# A helical minibinder against EspC

The binder covers a long, largely hydrophobic surface formed by two helices and their connecting loop. That surface belongs to the excreted virulence factor EspC (type VII ESX, diderm) from Micromonosporaceae.

Target sequence: MPGDSSDEVRLIEDALLDEAAKWDRLSKDMAAVQAGLAGLELQTTAFFTNDPMKAQMAMAAYDQVWRLVTTLTGEAAREFNQIGGALRRANDFLQTTDQDSAQDLRGIYGPT

The binder has 65 residues, arranged as two helices joined by a short loop.

Starting sequence: MIKKLLKLLKKFKKLSKKIGKVAKKAEEDSSDDDIMDEFLSLVDENGKLLKEIKKIIKKIIEEID

Backbone model:
């Protein structure tokens, strides 16, 4: 099955980089959501007079949601960045292995 | 489902901004029942979005292992 091996390797290398870029973009999107949430934390003040018990319960629920989403988006950003990095290392390994194989062949069949 | 996650996060961020604006209005005019009802409704809607977001993020992370 030779013939098109270098074209297939190049397609795989390009696909790895394309996939890595998608995960990097997702990581940046998660980090941007997390950063945007930092300005959306509610300041707890006594400001509701009509139904202060319901207001406090709703504010506490929002705070819990805000903290959990902030944590989840930070974890996802980190995990997605690690996926992107792993795909780039796999691409670098493929490129290095191809160069080492070509150099090994030249060393065996080099100038006589 | 990554596209769905990004759509839900955008919606969550938009609702969170609206909640902040409504809460700030309520501090300025604490006697307005319509503002309180809007605040409670938005917090409830945001909590429902969180449940969907949490489920999708955990599924994605589990698949990475």
């Amino acid at each position: 099955m030779p013939g098109d091996s270098s074209d297939e390797v190049r397609l795989i290398e390009d696909a790895l980089l394309d996939e890595a870029a998608k995960w990097d973009r997702l990581s940046k999107d998660m980090a941007a959501v997390q950063a945007g949430l930092a300005g959306l934390e509610l300041q707890t003040t006594a400001f509701f007079t009509n139904d202060p018990m319901k207001a406090q319960m709703a504010m506490a629920a929002y705070d819990q949601v805000w903290r959990l989403v902030t944590t989840l988006t930070g974890e996802a950003a980190r995990e997605f960045n690690q996926i992107g990095g792993a795909l780039r290392r796999a691409n670098d390994f493929l490129q290095t292995t191809d160069q080492d194989s070509a150099q090994d062949l030249r060393g065996i069949y080099g100038p006589t | 489902m990554i596209k769905k996650l990004l759509k839900l996060l955008k919606k969550f961020k938009k609702l969170s901004k609206k909640i902040g604006k409504v809460a700030k209005k309520a501090e300025e005019d604490s006697s307005d029942d319509d503002i309180m009802d809007e605040f409670l409704s938005l917090v409830d809607e945001n909590g429902k979005l969180l449940k969907e977001i949490k489920k999708i993020i955990k599924k994605i992370i589990e698949e990475i292992d």

None of these binders has been made or assayed; all structures and binding effects are computed. Each round mutates the reference, meaning the best binder so far, and is judged against it.

## The first helix and the region around the turn

What happens when we change glycine 20 to histidine, in the binder's first helix?

Result: Predicted binding hardly moves, and the mutation is not kept. Gly20 only grazes target Leu42, while histidine rests on target Leu40. Meanwhile, binder Ser30 loses its backbone hydrogen bond to target Thr49, so gain and loss may cancel.

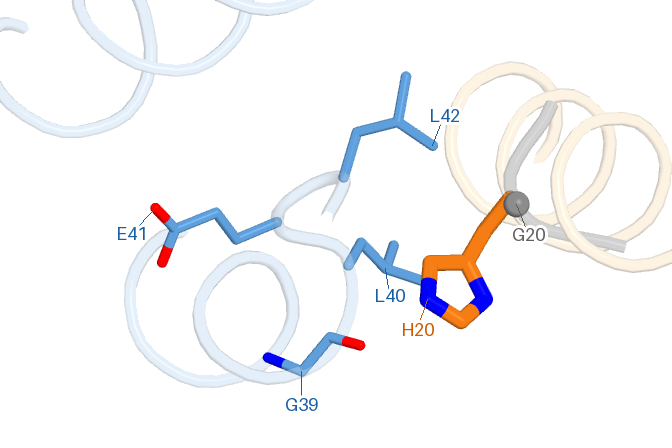
Glycine 20 to histidine, with the old residue gray, the new one orange, and target Gly39, Leu40, Glu41 and Leu42 blue. Each close-up shows one of several predicted models, with close polar atoms joined by dashes; the text goes by what most predictions agree on, which may be fewer bonds.

What if we change leucine 5 to phenylalanine and phenylalanine 12 to leucine, both in that helix?

Result: The pair is predicted to weaken binding and is dropped. In the reference, Leu5 meets target Met30, and Phe12 spans target Leu37, Val65 and Val69. The variant cannot be placed reliably, and neither mutation can be blamed alone.

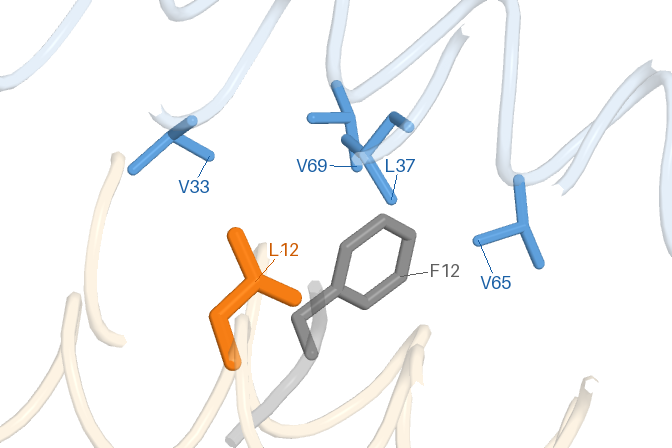
Phenylalanine 12 to leucine, beside target Val33, Leu37, Val65 and Val69.

How about methionine 36 to phenylalanine, early in the second helix?

Result: Modelled binding is much the same, so methionine stays. Both side chains touch target Ala55, but the ring exchanges target Phe48 for target Lys54, apparently an even trade.

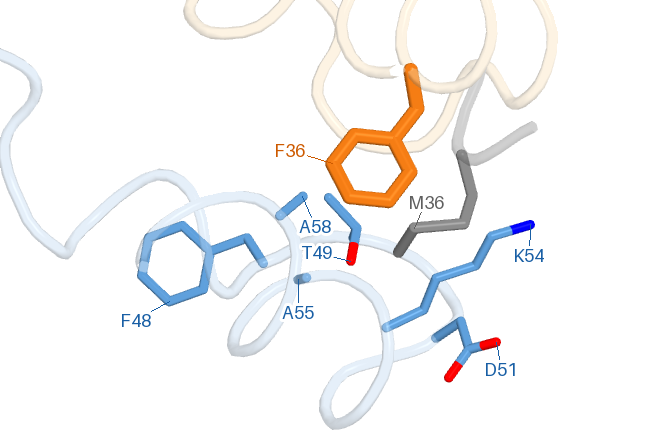
Methionine 36 to phenylalanine, near target Phe48, Lys54 and Ala55.

What follows from serine 30 to histidine in the loop, with lysine 54 to threonine in the second helix?

Result: Weaker binding is predicted, and the reference stands. Ser30 hydrogen-bonds to target Thr49, and binder Lys54 lies against target Leu72. The variant's position is too uncertain to show what becomes of either contact.

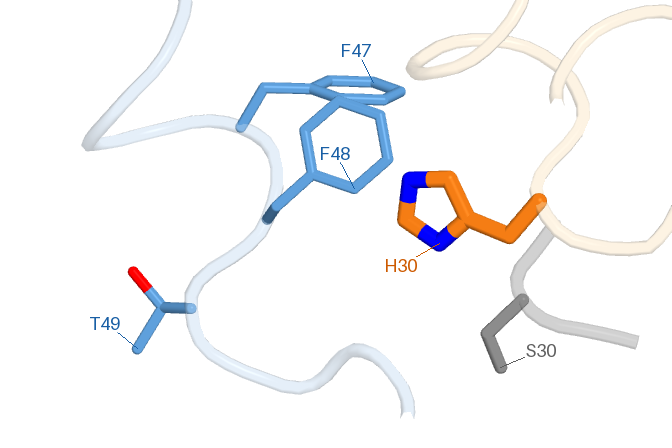
Serine 30 to histidine, beside target Phe47, Phe48 and Thr49.

## Along the second helix

What do you expect from phenylalanine 39 to histidine together with isoleucine 61 to valine?

Result: Together they are predicted to weaken binding, so neither is kept. Phe39 sits among target Leu42, Phe48, Ala58 and Met59, while Ile61 touches target Glu79. No dependable arrangement emerges for the variant. Both replacements offer less hydrophobic surface, but their effects cannot be separated.

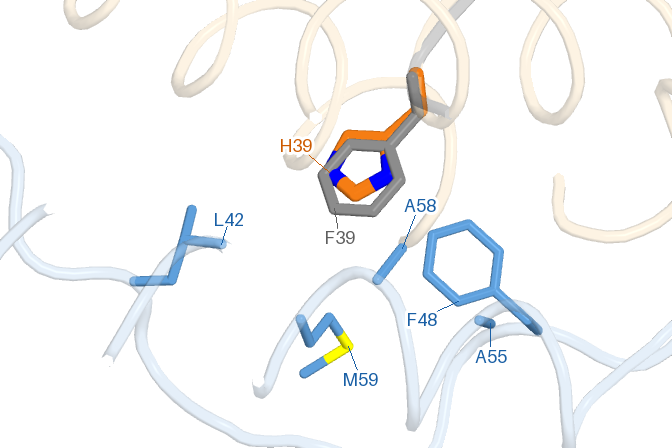
Phenylalanine 39 to histidine, laid onto the earlier design's pose, among target Leu42, Phe48, Ala58 and Met59.

And lysine 54 to glycine, alone?

Result: Predicted binding weakens, and lysine stays. Its long side chain reaches target Leu72, whereas the variant has no trustworthy placement. Glycine, like the threonine tried earlier, is shorter and less inclined to form a helix; either property could matter.

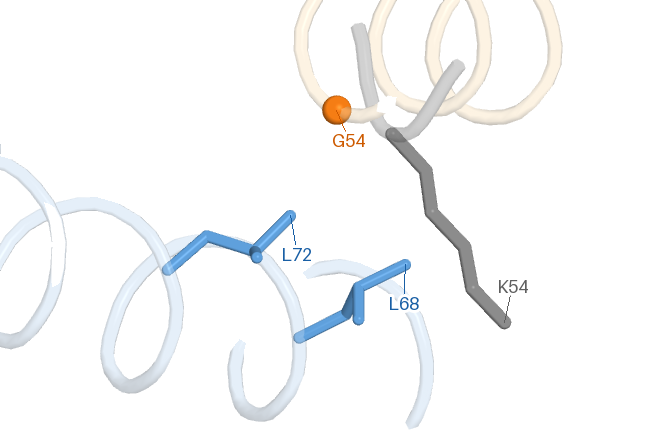
Lysine 54 to glycine, opposite target Leu68 and Leu72.

What of isoleucine 19 to leucine and glycine 47 to leucine, one in each helix?

Result: This combination is predicted to weaken binding and is set aside. Ile19 leans on target Tyr62, and Gly47 just brushes target Val65. Leucine might crowd that close approach, but with paired mutations and an unresolved complex, this is conjecture.

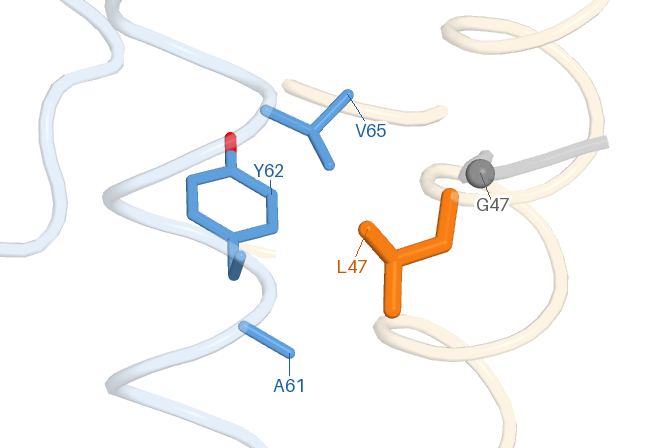
Glycine 47 to leucine, near target Ala61, Tyr62 and Val65.

How does the binder respond if we change phenylalanine 39 to tyrosine?

Result: The prediction is weaker binding, so Phe39 remains. The variant finds no convincing seat on the target. Tyrosine adds only a hydroxyl, which suggests that the pocket around target Leu42, Phe48 and Met59 dislikes extra polarity or length.

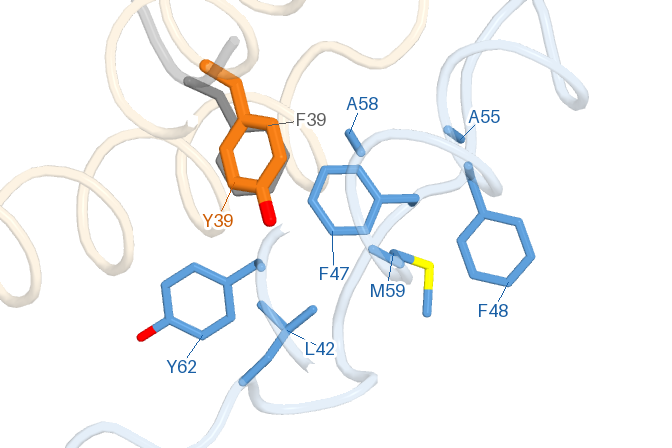
Phenylalanine 39 to tyrosine, among target Leu42, Phe48, Ala58, Met59 and Tyr62.

## The loop and its flanking helices

What does serine 30 to asparagine do?

Result: Predicted binding is essentially unchanged, and serine is retained. Asparagine trades the hydrogen bond to target Thr49 for contact with target Phe48. Other shifts also run both ways: binder Lys13 gains target Val33, while binder Leu5 loses target Met30.

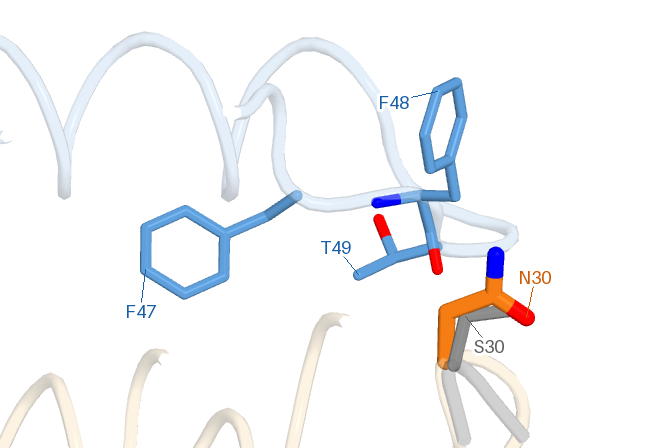
Serine 30 to asparagine, beside target Phe47, Phe48 and Thr49.

What if we combine phenylalanine 12 to isoleucine, in the first helix, with isoleucine 35 to leucine, in the second?

Result: The pair is predicted to strengthen binding and gives a new reference. Of the ring's target partners, Leu37, Val65 and Val69, Ile12 keeps only Val69. Leu35 lightly touches target Phe48, where Ile35 has no consistent contact. These contacts do not readily explain the gain, and neither mutation earns the credit alone.

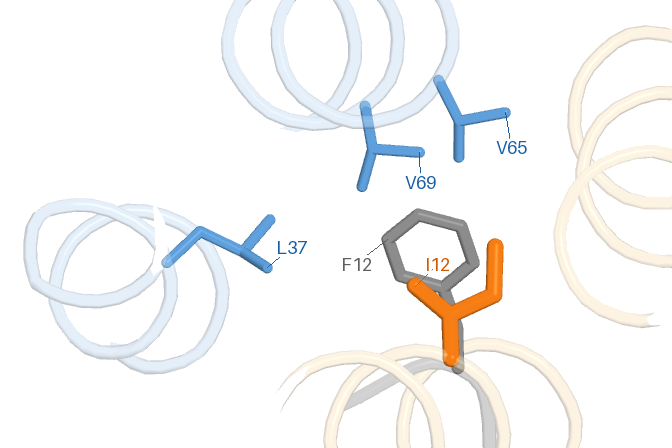
Phenylalanine 12 to isoleucine, facing target Leu37, Val65 and Val69.

How does serine 30 to glycine fare?

Result: It makes little difference to modelled binding and is not adopted. In this reference, Ser30 touches target Phe47 and hydrogen-bonds to target Thr49. Glycine holds neither, but binder Ser31 now meets target Phe48, perhaps compensating.

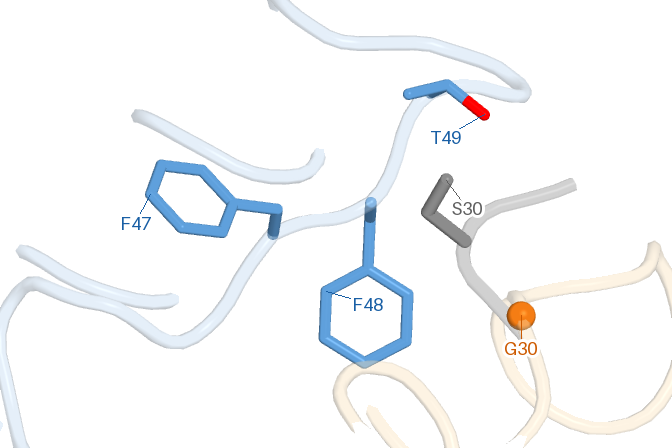
Serine 30 to glycine, near target Phe47, Phe48 and Thr49.

What would you guess for phenylalanine 39 to valine?

Result: This is predicted to weaken binding severely, and the ring stays. Phenylalanine bridges the target's loop, at Leu42 and Phe48, and its helix, at Ala58 and Met59. The variant cannot be positioned with confidence. Valine is hydrophobic but short, so together with tyrosine and histidine it suggests that the pocket needs both size and nonpolar character.

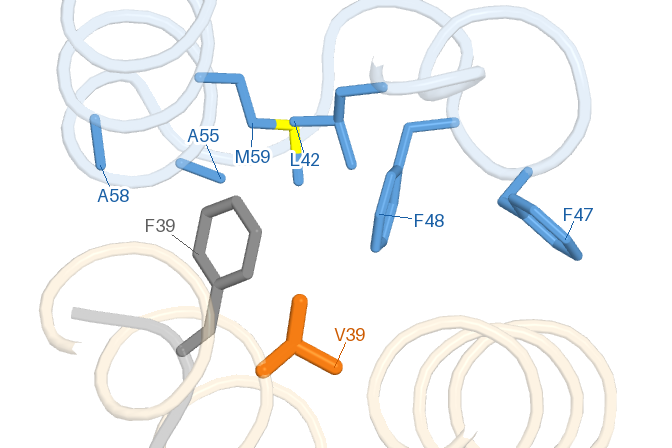
Phenylalanine 39 to valine, among target Leu42, Phe48, Ala58 and Met59.

## The middle of the first helix

What comes of changing serine 16 to glutamine?

Result: Stronger binding is predicted, and Gln16 joins the reference. Serine touches target Leu40 and Tyr62; glutamine touches Tyr62 and Trp66. Its longer side chain plausibly fits these aromatic residues better. Binder Asn46 also picks up target Val65.

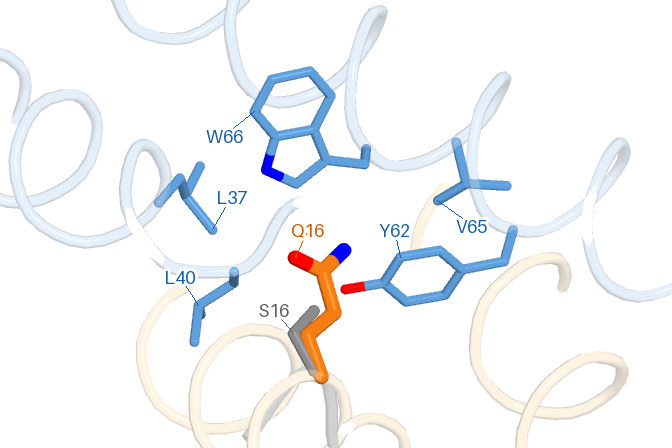
Serine 16 to glutamine, near target Leu40, Tyr62 and Trp66.

What does glycine 20 to histidine do in this reference?

Result: Here it is predicted to strengthen binding, and it is carried forward. Where glycine merely skims target Leu42, histidine lies against target Leu40 and Leu42 and hydrogen-bonds to the backbone of target Gly39. The same mutation is neutral in the first round, so the intervening changes may position the ring more favorably.

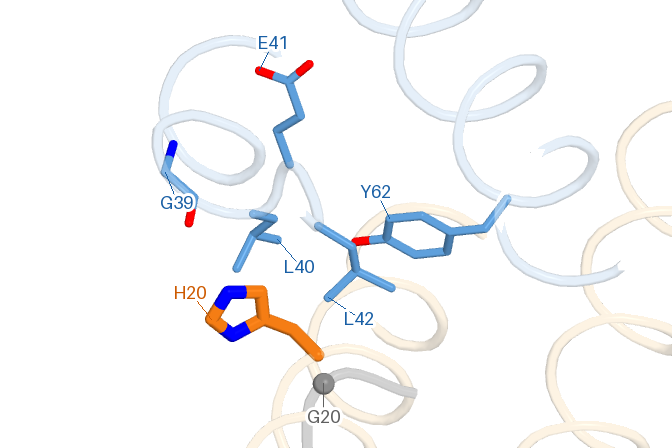
Glycine 20 to histidine, beside target Gly39, Leu40, Leu42 and Tyr62.

How about lysine 13 to leucine?

Result: Predicted binding strengthens, and Leu13 is kept. Both side chains contact target Val33, Gly36 and Leu37, so the likely difference is chemical: leucine covers this nonpolar patch without bringing a charge to it. Binder Phe39 also gains target Phe47.

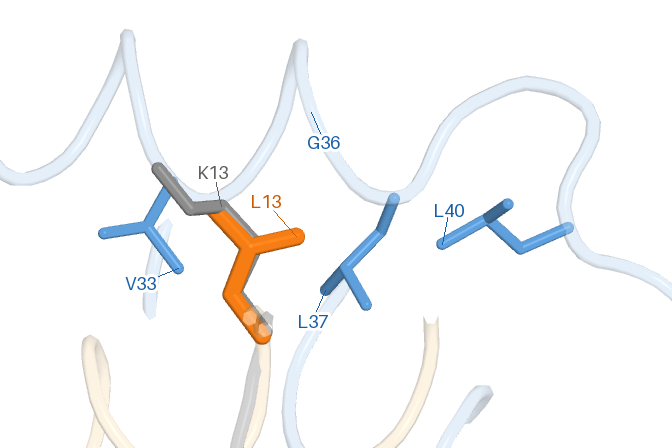
Lysine 13 to leucine, facing target Val33, Gly36 and Leu37.

## The contact face of the second helix

What happens with leucine 50 to alanine?

Result: The mutation is predicted to strengthen binding and enters the reference. Alanine keeps target Val65 but gives up target Leu68. The binder's first helix also shifts its contacts: Leu9 gains target Val33 and His20 bonds to the backbone of target Leu40, while Ile2 loses target Trp23 and Phe80. Less bulk may let the whole binder settle differently.

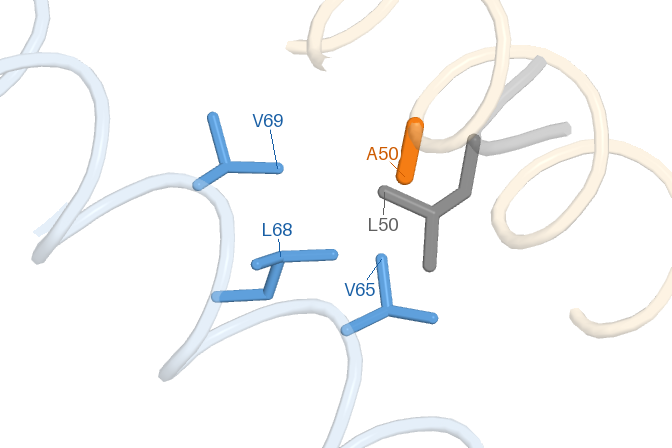
Leucine 50 to alanine, opposite target Val65, Leu68 and Val69.

What about the binder's leucine 40 to phenylalanine?

Result: Computed binding stays about level, so leucine remains. The ring keeps target Lys54 and adds target Ala55 and Ala58. However, binder Met36 loses target Ala55, and His20 loses its bond to target Leu40, possibly offsetting the gain.

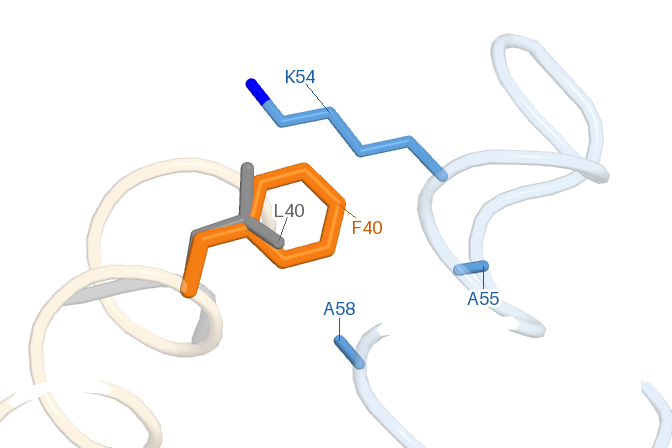
Leucine 40 to phenylalanine, beside target Lys54, Ala55 and Ala58.

## The whole interface

The best design carries Ile12, Leu13, Gln16, His20, Leu35 and Ala50, and is predicted to bind far more strongly than the starting binder.

Final sequence: MIKKLLKLLKKILKLQKKIHKVAKKAEEDSSDDDLMDEFLSLVDENGKLAKEIKKIIKKIIEEID

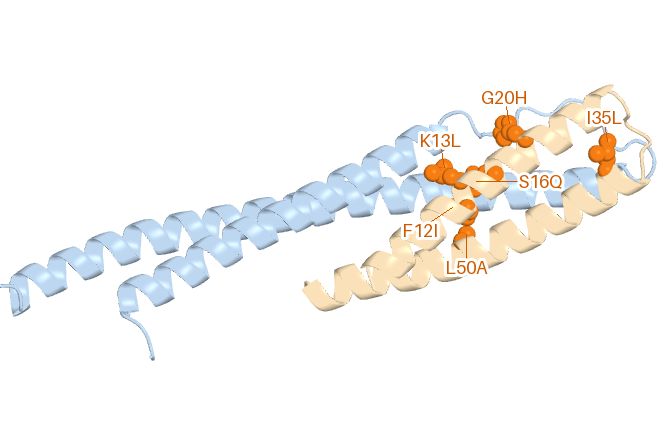
The final complex, with the target pale blue, the binder pale orange, and side chains that differ from the start as orange spheres.

What does this target want from a binder? The predictions favor phenylalanine at binder position 39, filling the pocket of target Leu42, Phe48, Ala58 and Met59. Along the first helix, they favor leucine at 13 over the nonpolar patch, glutamine at 16, which finally hydrogen-bonds to target Tyr62, and, in this setting, histidine at 20 to bond with the target loop's backbone. Small alanine is preferred to leucine at 50, while Ile12 and Leu35 are supported only as a pair.

Binder position 30 tolerates asparagine or glycine, and phenylalanine at 36 or 40 brings no predicted benefit. The predictions argue against a smaller or more polar residue at 39, and against glycine in place of binder Lys54.